The site on this target poses a mixed chemical problem. A tryptophan and two leucines offer greasy surface, positively charged arginines sit right beside them, and an adjoining loop presents backbone groups that can form hydrogen bonds. The target is an RNase H type-1 domain-containing protein from Acorus, possibly a single domain of it, and the binder is a helical miniprotein of 67 residues.

Target sequence: MPLIVLWEPPCDGWLKLNTDGSLADDRGGYGALIRNERAEYVMGIAGRLDLPSINLLELKAIEQGVWLARSIEAARVWIESDSTTALAWLCGKGKVPWTALRSLRSTHHGLAQMEDWKATHIHREGNTPADLLAAYQSIKGETKVQPNQLWHEISKAIVEDKLMQGYSRIR

Starting binder: MKEELLNFDKLSIEEYYNLFVAYAADLGIDPENLDPEKIAKELKKNRDQFKEFLLEDIDFFIKVLEQ

Predicted complex (target, then binder):
Amino acid sequence: MPLIVLWEPPCDGWLKLNTDGSLADDRGGYGALIRNERAEYVMGIAGRLDLPSINLLELKAIEQGVWLARSIEAARVWIESDSTTALAWLCGKGKVPWTALRSLRSTHHGLAQMEDWKATHIHREGNTPADLLAAYQSIKGETKVQPNQLWHEISKAIVEDKLMQGYSRIR
Amino acid sequence: MKEELLNFDKLSIEEYYNLFVAYAADLGIDPENLDPEKIAKELKKNRDQFKEFLLEDIDFFIKVLEQ
């Protein structure tokens, strides 16, 4: 019987930042989205970086997501990633490659401007909207994704996350 | 003086490594977590990438070199 992994909205006063990287056939991308305590989409970002490691793409997603949160003046951000490696790096743990150091400094600089933050792991199955944004390869460079610019599959995944909240409380 | 401090072509591999150690320490990363052997190997192969890294955070590295 498969375990159902469900996304949950943040506590009141927090914004939740879900992030993901994608690397397929040497094509790389990153995506991040921000949702509020009512599970409503606030803003997202998607970008393309060819041929980087998946762990660096995961960190890039966190970095750009943090600066997206800064751009909307988020006070408190709850970061979620399915990359235990990128989360460990964010906390100064594990073997940190030199190629990650710039993104880590940029991320910490953005987080230092917030009133509070935390970062936790989420399984891939609970991170579908971020995965879809990271796989969005038709954009050159990086683009902000406004609520009225969400394509159908992402909007559907966001609605599904909101509707499934009651189910997780049973388990 | 900044230009002289930033003559990246004249920095030794050890000097580059020490700049990355200082950078990591500012982030609260233990130098033991940087994998020095991998950094040294990549510095021999990818010096232009390391130069780009230093230039992107040039004010930090100027401060370190002035110490």
């Amino acid at each position: 019987m498969p375990l159902i992994v469900l996304w949950e909205p943040p506590c009141d006063g927090w914004l939740k930042l879900n992030t993901d990287g994608s690397l397929a056939d040497d094509r790389g991308g990153y995506g991040a989205l921000i949702r509020n305590e009512r599970a409503e989409y606030v803003m997202g970002i998607a970008g393309r970086l060819d041929l980087p490691s998946i762990n660096l793409l995961e960190l890039k997603a966190i970095e750009q997501g943090v600066w997206l949160a800064r751009s909307i003046e988020a006070a408190r951000v709850w970061i979620e990633s399915d990359s235990t490696t990128a989360l460990a790096w964010l906390c100064g743990k594990g073997k940190v490659p030199w190629t990650a150091l710039r993104s880590l400094r940029s991320t910490h600089h953005g987080l230092a401007q917030m009133e509070d933050w935390k970062a936790t792991h989420i399984h891939r199955e609970g991170n579908t909207p971020a995965d879809l944004l990271a796989a969005y390869q038709s954009i050159k460079g990086e683009t902000k994704v406004q609520p009225n610019q969400l394509w159908h599959e992402i909007s559907k995944a966001i609605v599904e996350d909101k509707l499934m909240q009651g189910y997780s409380r049973i388990r | 003086m900044k230009e002289e401090l930033l003559n990246f072509d004249k920095l030794s591999i050890e000097e580059y490594y020490n700049l990355f150690v200082a950078y990591a320490a500012d982030l609260g990363i233990d130098p033991e977590n940087l994998d020095p052997e991998k950094i040294a190997k990549e510095l021999k192969k990818n010096r232009d990438q390391f130069k780009e890294f230093l230039l992107e955070d040039i004010d930090f590295f100027i401060k370190v070199l002035e110490q």

All structures and binding effects here come from computation, with no measurement behind them. Residues numbered 89 and above belong to the target, and all lower numbers to the binder. Each mutant is built on the best design so far and compared with it, beginning with the starting binder.

## Mutant 1

Q: What happens with phenylalanine in place of Leu27 and valine in place of Leu34?

A: Predicted affinity is far lower. Leu27, in helix 2, lies against the target's Leu104 and Arg105, while Leu34, in a loop, touches Leu101. One hydrophobic side chain grows as the other shrinks, but the mutant has no reliable pose to show which change matters.

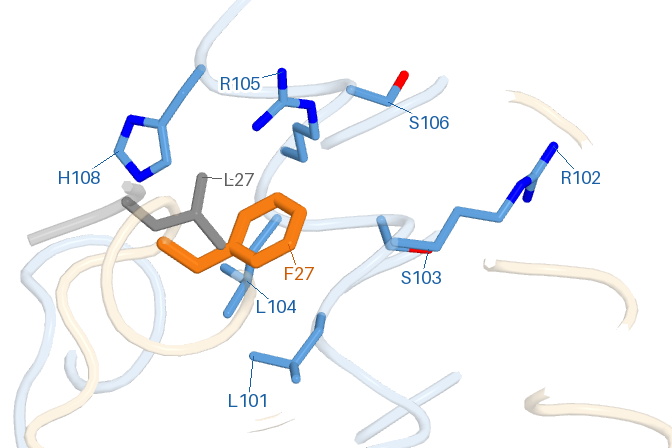
Phe27 (orange) replaces leucine (gray) on the earlier pose, near target Leu101, Leu104, Arg105 and His108 (blue). Only one of the repeated predictions is pictured each time, with dashes for its possible hydrogen bonds; the text counts only contacts that most of the models share.

## Mutant 2

Q: What if phenylalanine in place of Leu27 comes with valine in place of Ile39?

A: This is computed to be strongly unfavorable. Ile39, in helix 3, rests on the target's Trp98, and valine is one carbon smaller. With no trustworthy model of the complex, the loss cannot be assigned to either position.

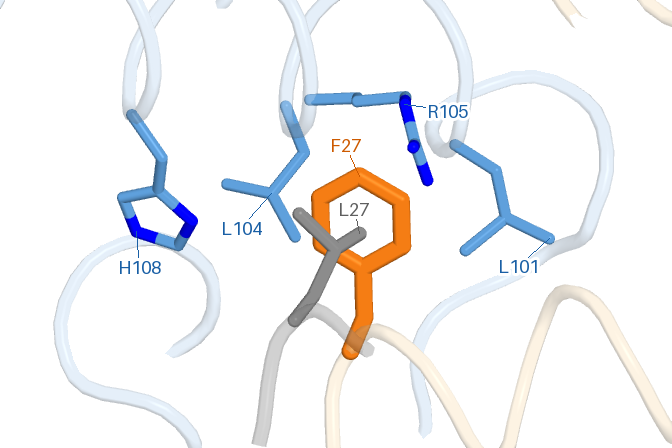
Phe27 replacing leucine, with target Leu101, Leu104, Arg105 and His108.

## Mutant 3

Q: How does the binder fare with alanine in place of Leu27, phenylalanine in place of Glu42 and leucine in place of Phe50?

A: These are expected to reduce affinity sharply, and the pose becomes uncertain. Alanine offers little to Leu104. Glu42 in helix 3 hydrogen-bonds to Trp98, which a phenylalanine side chain cannot do, and Phe50 in helix 4 lays a ring against that same tryptophan. Any of these losses could contribute.

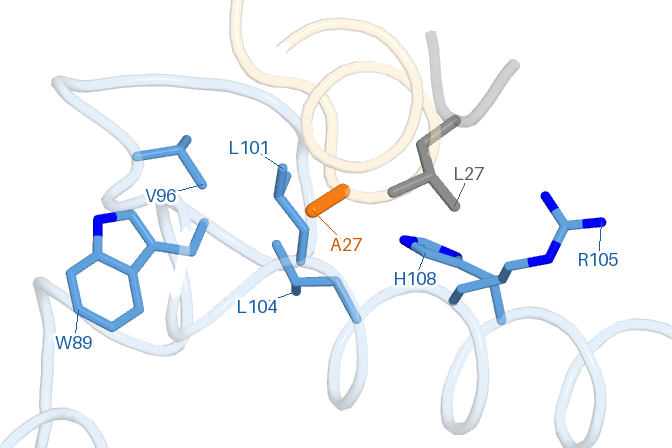
Ala27 replacing leucine on the earlier pose, with target Leu101, Leu104 and Arg105.

## Mutant 4

Q: What about serine in place of Glu32 and isoleucine in place of Leu55?

A: Predicted affinity is much lower, with no dependable pose. Glu32, in a loop, makes a backbone hydrogen bond to the target's Lys95, and Leu55 in helix 4 has no lasting target contact. Serine keeps the backbone groups, so contacts alone do not explain the result.

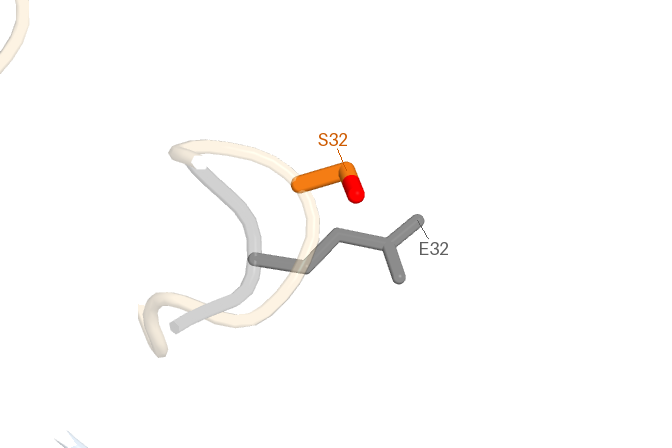
Ser32 replacing glutamate on the earlier pose, with no target residue close enough to draw.

## Mutant 5

Q: What follows from serine in place of Ala24, valine in place of Ile29, asparagine in place of Leu34 and arginine in place of Glu56?

A: The set is computed to be highly unfavorable, and placement is uncertain. Ala24 grazes Leu101, Leu34 leans on it, and Ile29 touches Val96, so this hydrophobic patch faces smaller or more polar partners. Glu56, in helix 4, forms a salt bridge with Arg102, which an arginine would probably repel.

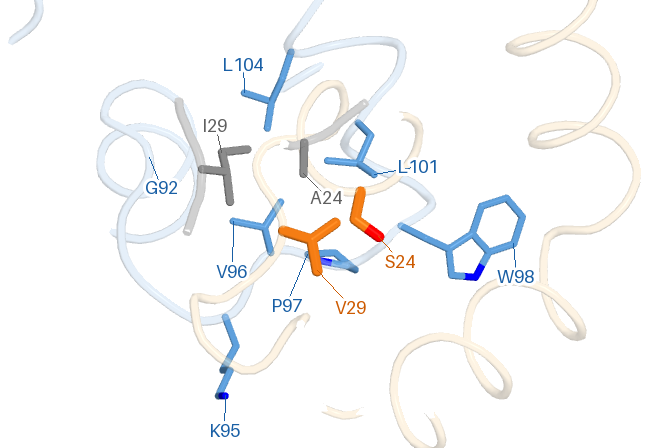
Val29 and Ser24 replacing isoleucine and alanine on the earlier pose, with target Val96, Leu101 and Leu104.

## Mutant 6

Q: What happens with phenylalanine in place of Leu27 and glutamine in place of Lys38?

A: Predicted affinity is higher, and this becomes the best design so far. Phe27 keeps leucine's contacts with Leu104 and Arg105, and its broader ring also reaches Leu101 and His108. Lys38 in helix 3 has no steady partner, whereas Gln38 touches Pro97 and hydrogen-bonds to the backbone of Trp98. Elsewhere, Phe53 gains a backbone hydrogen bond to Arg102, and Ile29 leaves Val96.

Phe27 also appears in mutants 1 and 2, so its value seems to depend on its companions. Neither substitution is tested alone.

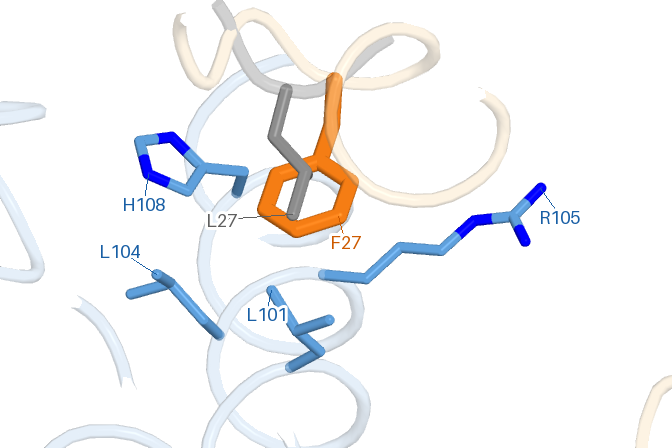
Phe27 replacing leucine, with target Leu101, Leu104, Arg105 and His108.

## Mutant 7

Q: With Phe27 and Gln38 carried forward, what about valine in place of Leu34 and glutamate in place of Gln49?

A: The pair is expected to reduce affinity greatly. Leu34 touches Leu101, and Gln49 in helix 4 touches Trp98. The first side chain shortens and the second gains a charge, but no convincing pose emerges to reveal the consequences.

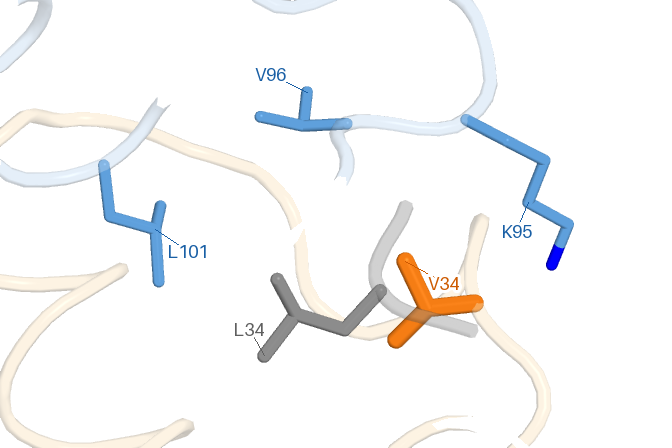
Val34 replacing leucine on the earlier pose, with target Lys95, Val96 and Leu101.

## Mutant 8

Q: What comes of methionine in place of Phe20, tyrosine in place of Asp26, methionine in place of Ile39 and isoleucine in place of Phe50?

A: Predicted affinity is far lower, and the pose is unresolved. Phe20, Ile39 and Phe50 all press on Trp98, with Phe20 also reaching Leu101 from helix 2. Removing two rings may loosen that enclosure, while tyrosine cannot supply the salt bridge that Asp26 makes with Arg105.

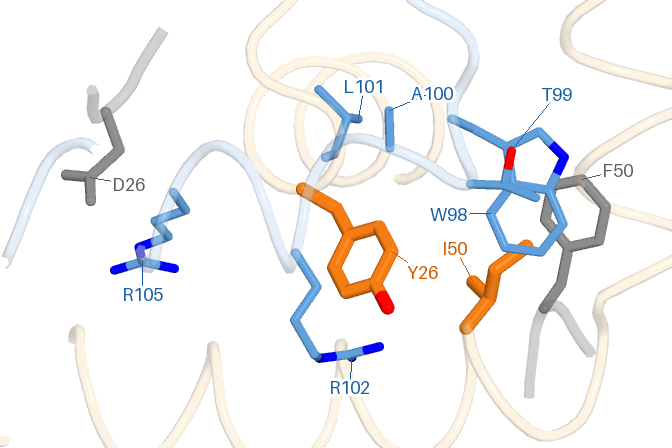
Tyr26 and Ile50 replacing aspartate and phenylalanine on the earlier pose, with target Trp98, Arg102 and Arg105.

## Mutant 9

Q: What about tyrosine in place of Ile29 and aspartate in place of Phe53?

A: This is computed to be very unfavorable, with no reliable pose. Ile29 now touches Leu104 from its loop, and Phe53 in helix 4 lies across Trp98 and Arg102. Aspartate might suit the arginine, but it probably makes a poor cover for tryptophan. Tyrosine's bulk could also contribute.

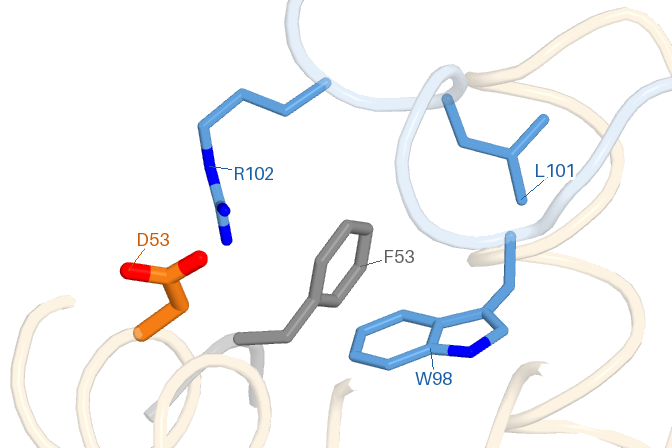
Asp53 replacing phenylalanine on the earlier pose, with target Trp98, Leu101 and Arg102.

## Mutant 10

Q: How does a mutant fare with glutamine in place of Tyr23, leucine in place of Phe50, arginine in place of Glu56 and valine in place of Asp57?

A: Predicted affinity is much lower, and the binder cannot be placed with confidence. Tyr23 in helix 2 spans Leu101 and Arg105, Phe50 meets Trp98, and both Glu56 and the loop residue Asp57 form salt bridges with Arg102. Losing two rings and both acids plausibly harms packing and charge pairing together.

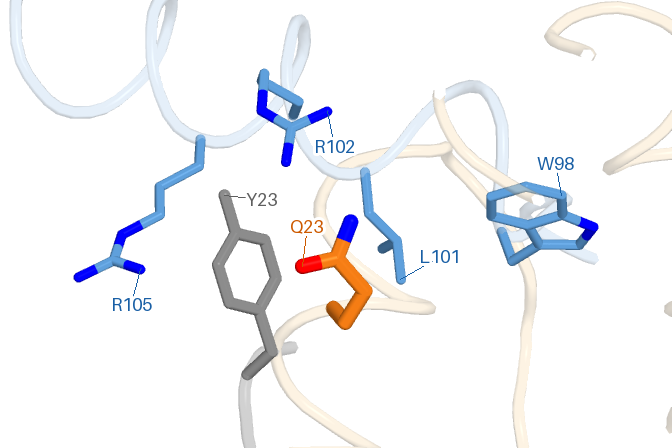
Gln23 replacing tyrosine on the earlier pose, with target Leu101, Arg102 and Arg105.

## Mutant 11

Q: What happens with methionine in place of Ile29 and glutamate in place of Phe50?

A: A large reduction in affinity is expected, and the pose is again uncertain. Methionine keeps the side chain near Leu104 hydrophobic, but glutamate puts a charge where a ring meets Trp98. The latter seems the likelier cause, though it is not isolated.

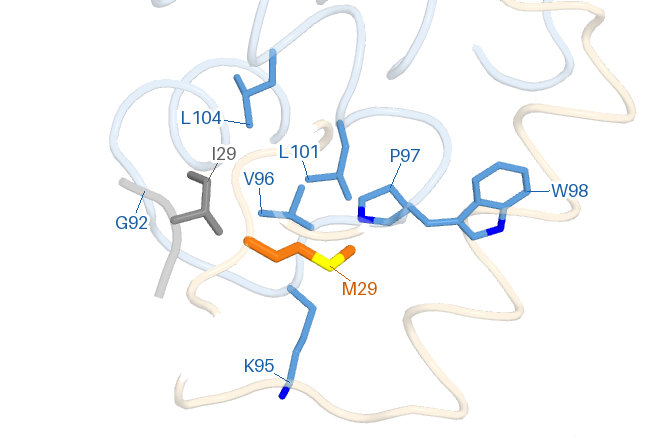
Met29 replacing isoleucine on the earlier pose, with target Gly92, Val96 and Leu104.

## Mutant 12

Q: What about valine in place of Ile39 and aspartate in place of Glu42?

A: The pair is computed to be favorable, and both are carried forward. Valine still rests on Trp98. Glu42 by now only leans against that residue, whereas the shorter Asp42 hydrogen-bonds to it, presumably at the ring NH. Tyr23 also gains contact with Arg102. Val39 is part of mutant 2 as well, so context again appears to matter.

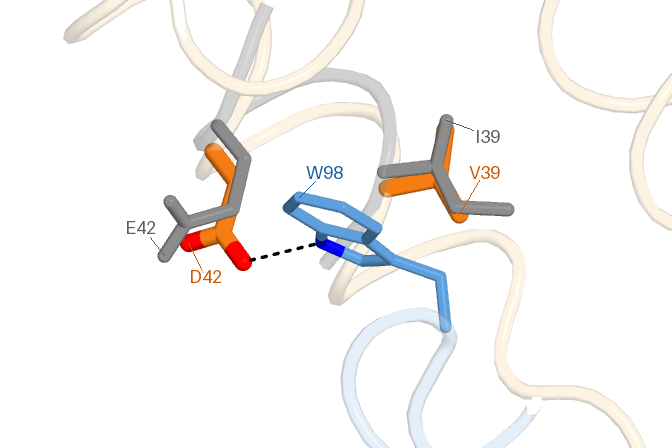
Asp42 and Val39 replacing glutamate and isoleucine, with target Trp98.

## Mutant 13

Q: What follows from leucine in place of Phe20, leucine in place of Glu32 and methionine in place of Phe50?

A: Predicted affinity is far lower, with no dependable pose. Phe20 touches Trp98 and Leu101, Phe50 touches Trp98, and the backbone of Glu32 bonds to Lys95. The replacements are all hydrophobic, which suggests that greasiness alone is insufficient. Ring shape or the lost charge near Lys95 may matter.

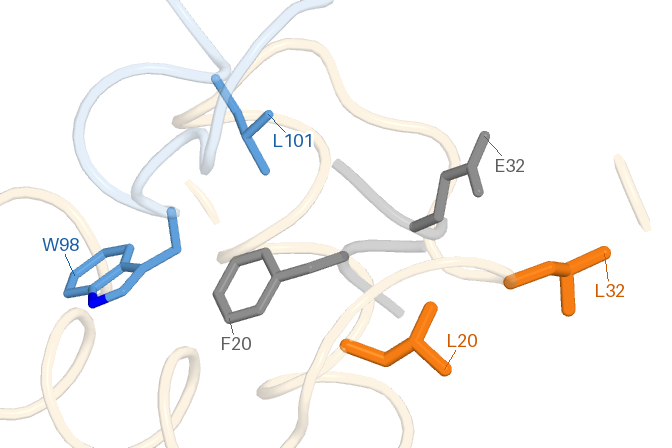
Leu20 and Leu32 replacing phenylalanine and glutamate on the earlier pose, with target Trp98 and Leu101.

## Mutant 14

Q: What about glutamate in place of Asp42 and tryptophan in place of Phe53?

A: These are expected to reduce affinity markedly, and no convincing pose remains. Asp42 hydrogen-bonds to Trp98, while Phe53 fits against Trp98 and Arg102. Earlier designs accommodate Glu42, so the larger ring at 53 may be crowding the site, although both changes could count.

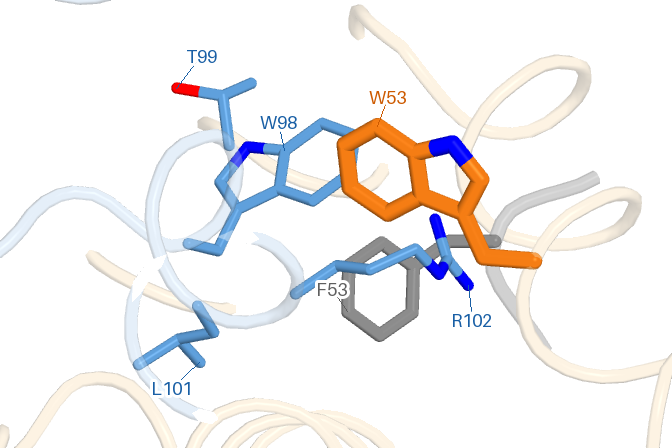
Trp53 replacing phenylalanine on the earlier pose, with target Trp98, Leu101 and Arg102.

## Mutant 15

Q: What happens with proline in place of Lys2, phenylalanine in place of Leu43 and glutamate in place of Gln49?

A: The trio is expected to enhance affinity and joins the best design so far. Positions 2 and 43, in helices 1 and 3, have no lasting target contact before or after. Glu49 only brushes Trp98, where glutamine lies against it. The contacts do not explain the gain, which might arise within the binder's own fold.

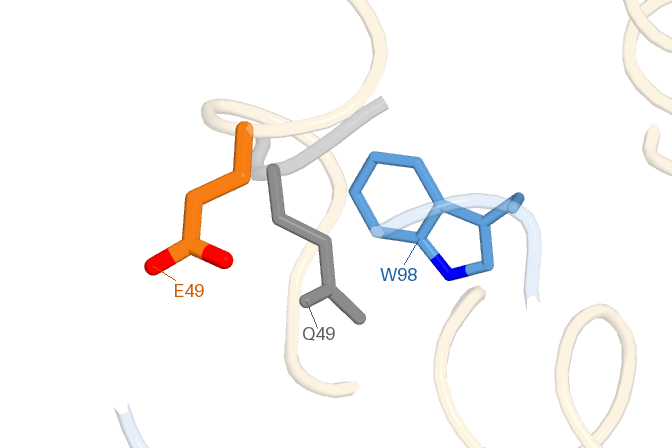
Glu49 replacing glutamine, with target Trp98.

## Mutant 16

Q: What about methionine in place of Phe20 and glutamate in place of Asp35?

A: This is computed to be strongly unfavorable. Met20 still touches Trp98 and Leu101. Glu35 keeps aspartate's contact with Lys95 but loses the backbone-to-backbone hydrogen bond with Val96. Nearby, Asn33 trades its hydrogen bond to the Gly94 backbone for simple contact. Poorer pairing between the two loops may be responsible, though the missing ring could matter too.

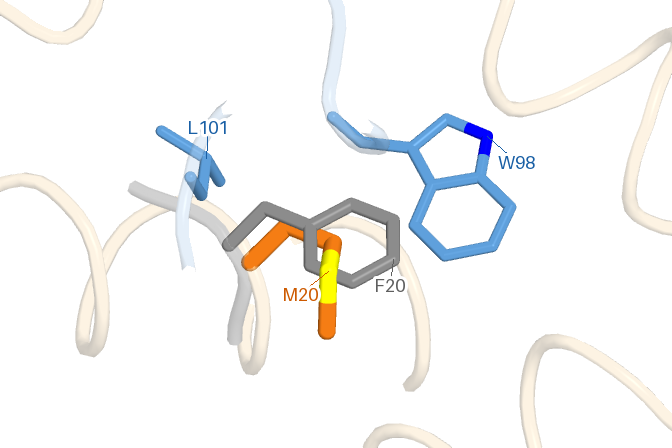
Met20 replacing phenylalanine, with target Trp98 and Leu101.

## Mutant 17

Q: What comes of lysine in place of Pro31, valine in place of Leu34, lysine in place of Arg47 and alanine in place of Ile58?

A: Predicted affinity is higher, and all four are kept. Positions 31, 47 and 58 make no steady target contact either way. Val34 gives up Leu101 and only grazes Val96, while Ile29 gains Gly92 and Val96, and Asp57 loses a salt bridge with Arg105. The loop may be settling differently without its proline, which could explain why Val34 is accepted here but not in mutants 1 and 7.

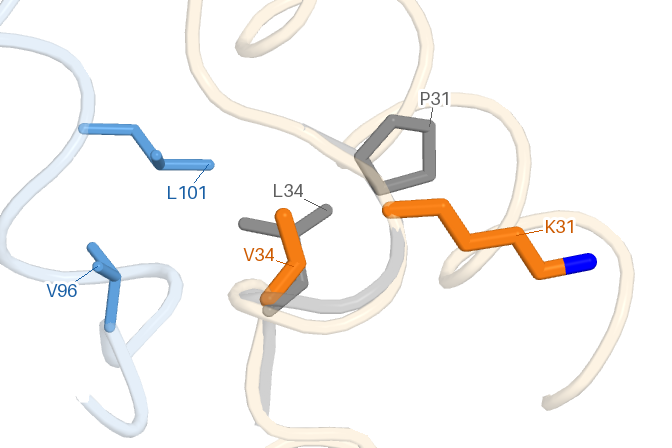
Val34 and Lys31 replacing leucine and proline, with target Val96 and Leu101.

## Mutant 18

Q: What happens with lysine in place of Leu6 and arginine in place of Lys41?

A: Predicted affinity is much lower. Neither position, in helices 1 and 3, has a steady target contact before or after, yet Tyr23 loses Arg102 and Asn33 loses Gly92. The effect is presumably indirect, perhaps because a charge replaces a leucine that supports the fold.

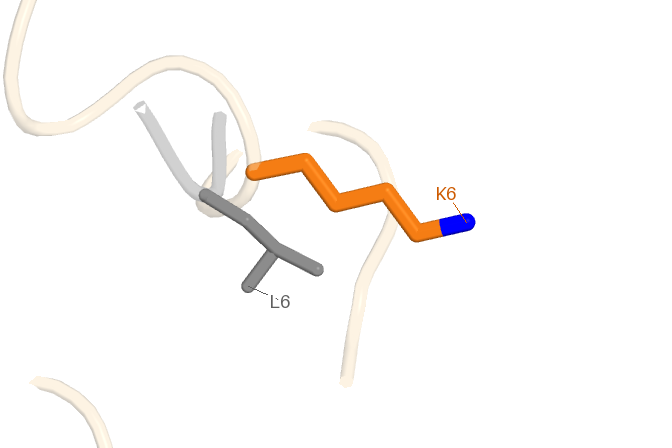
Lys6 replacing leucine, with no target residue close enough to draw.

## What this target wants

The best design overall is mutant 17, which includes the substitutions of mutants 6, 12 and 15. Its predicted affinity is far higher than the starting binder's, and its interface is modelled with confidence.

Final binder: MPEELLNFDKLSIEEYYNLFVAYAADFGIDKENVDPEQVAKDFKKNKDEFKEFLLEDADFFIKVLEQ

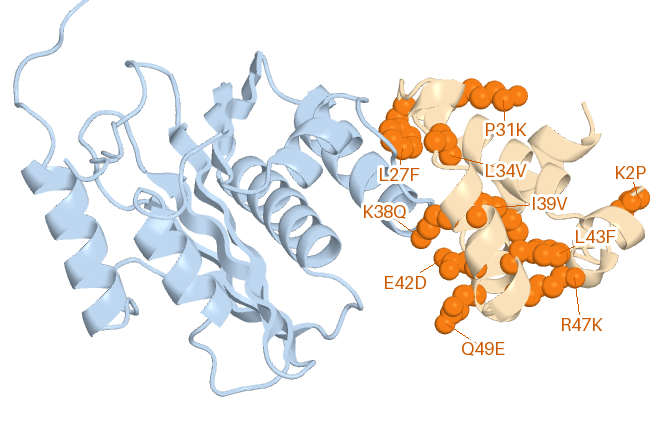
The whole final complex, with the target pale blue, the binder pale orange and side chains that differ from the start as orange spheres.

The predictions favor enclosing the target's Trp98 with the binder's Phe20, Phe50, Phe53 and Val39, with Asp42 and Gln38 supplying hydrogen bonds to it. They favor the aromatic Tyr23 and Phe27 over the neighboring stretch from Leu101 to His108. Acids answer the arginines, with Asp26 at Arg105, and Glu56 and Asp57 at Arg102. Along the target's loop, Ile29 provides hydrophobic contact, while Asn33 and Asp35 bond to the backbone.

The predictions disfavor mutants that replace the phenylalanines at 20, 50 or 53, remove the acids facing the arginines, or disturb the loop's hydrogen bonds. Because substitutions always come in groups, these lessons are inferences. Phe27, Val34, Val39 and Glu49 each appear in both favorable and unfavorable mutants, so a side chain is best judged together with the rest of the design.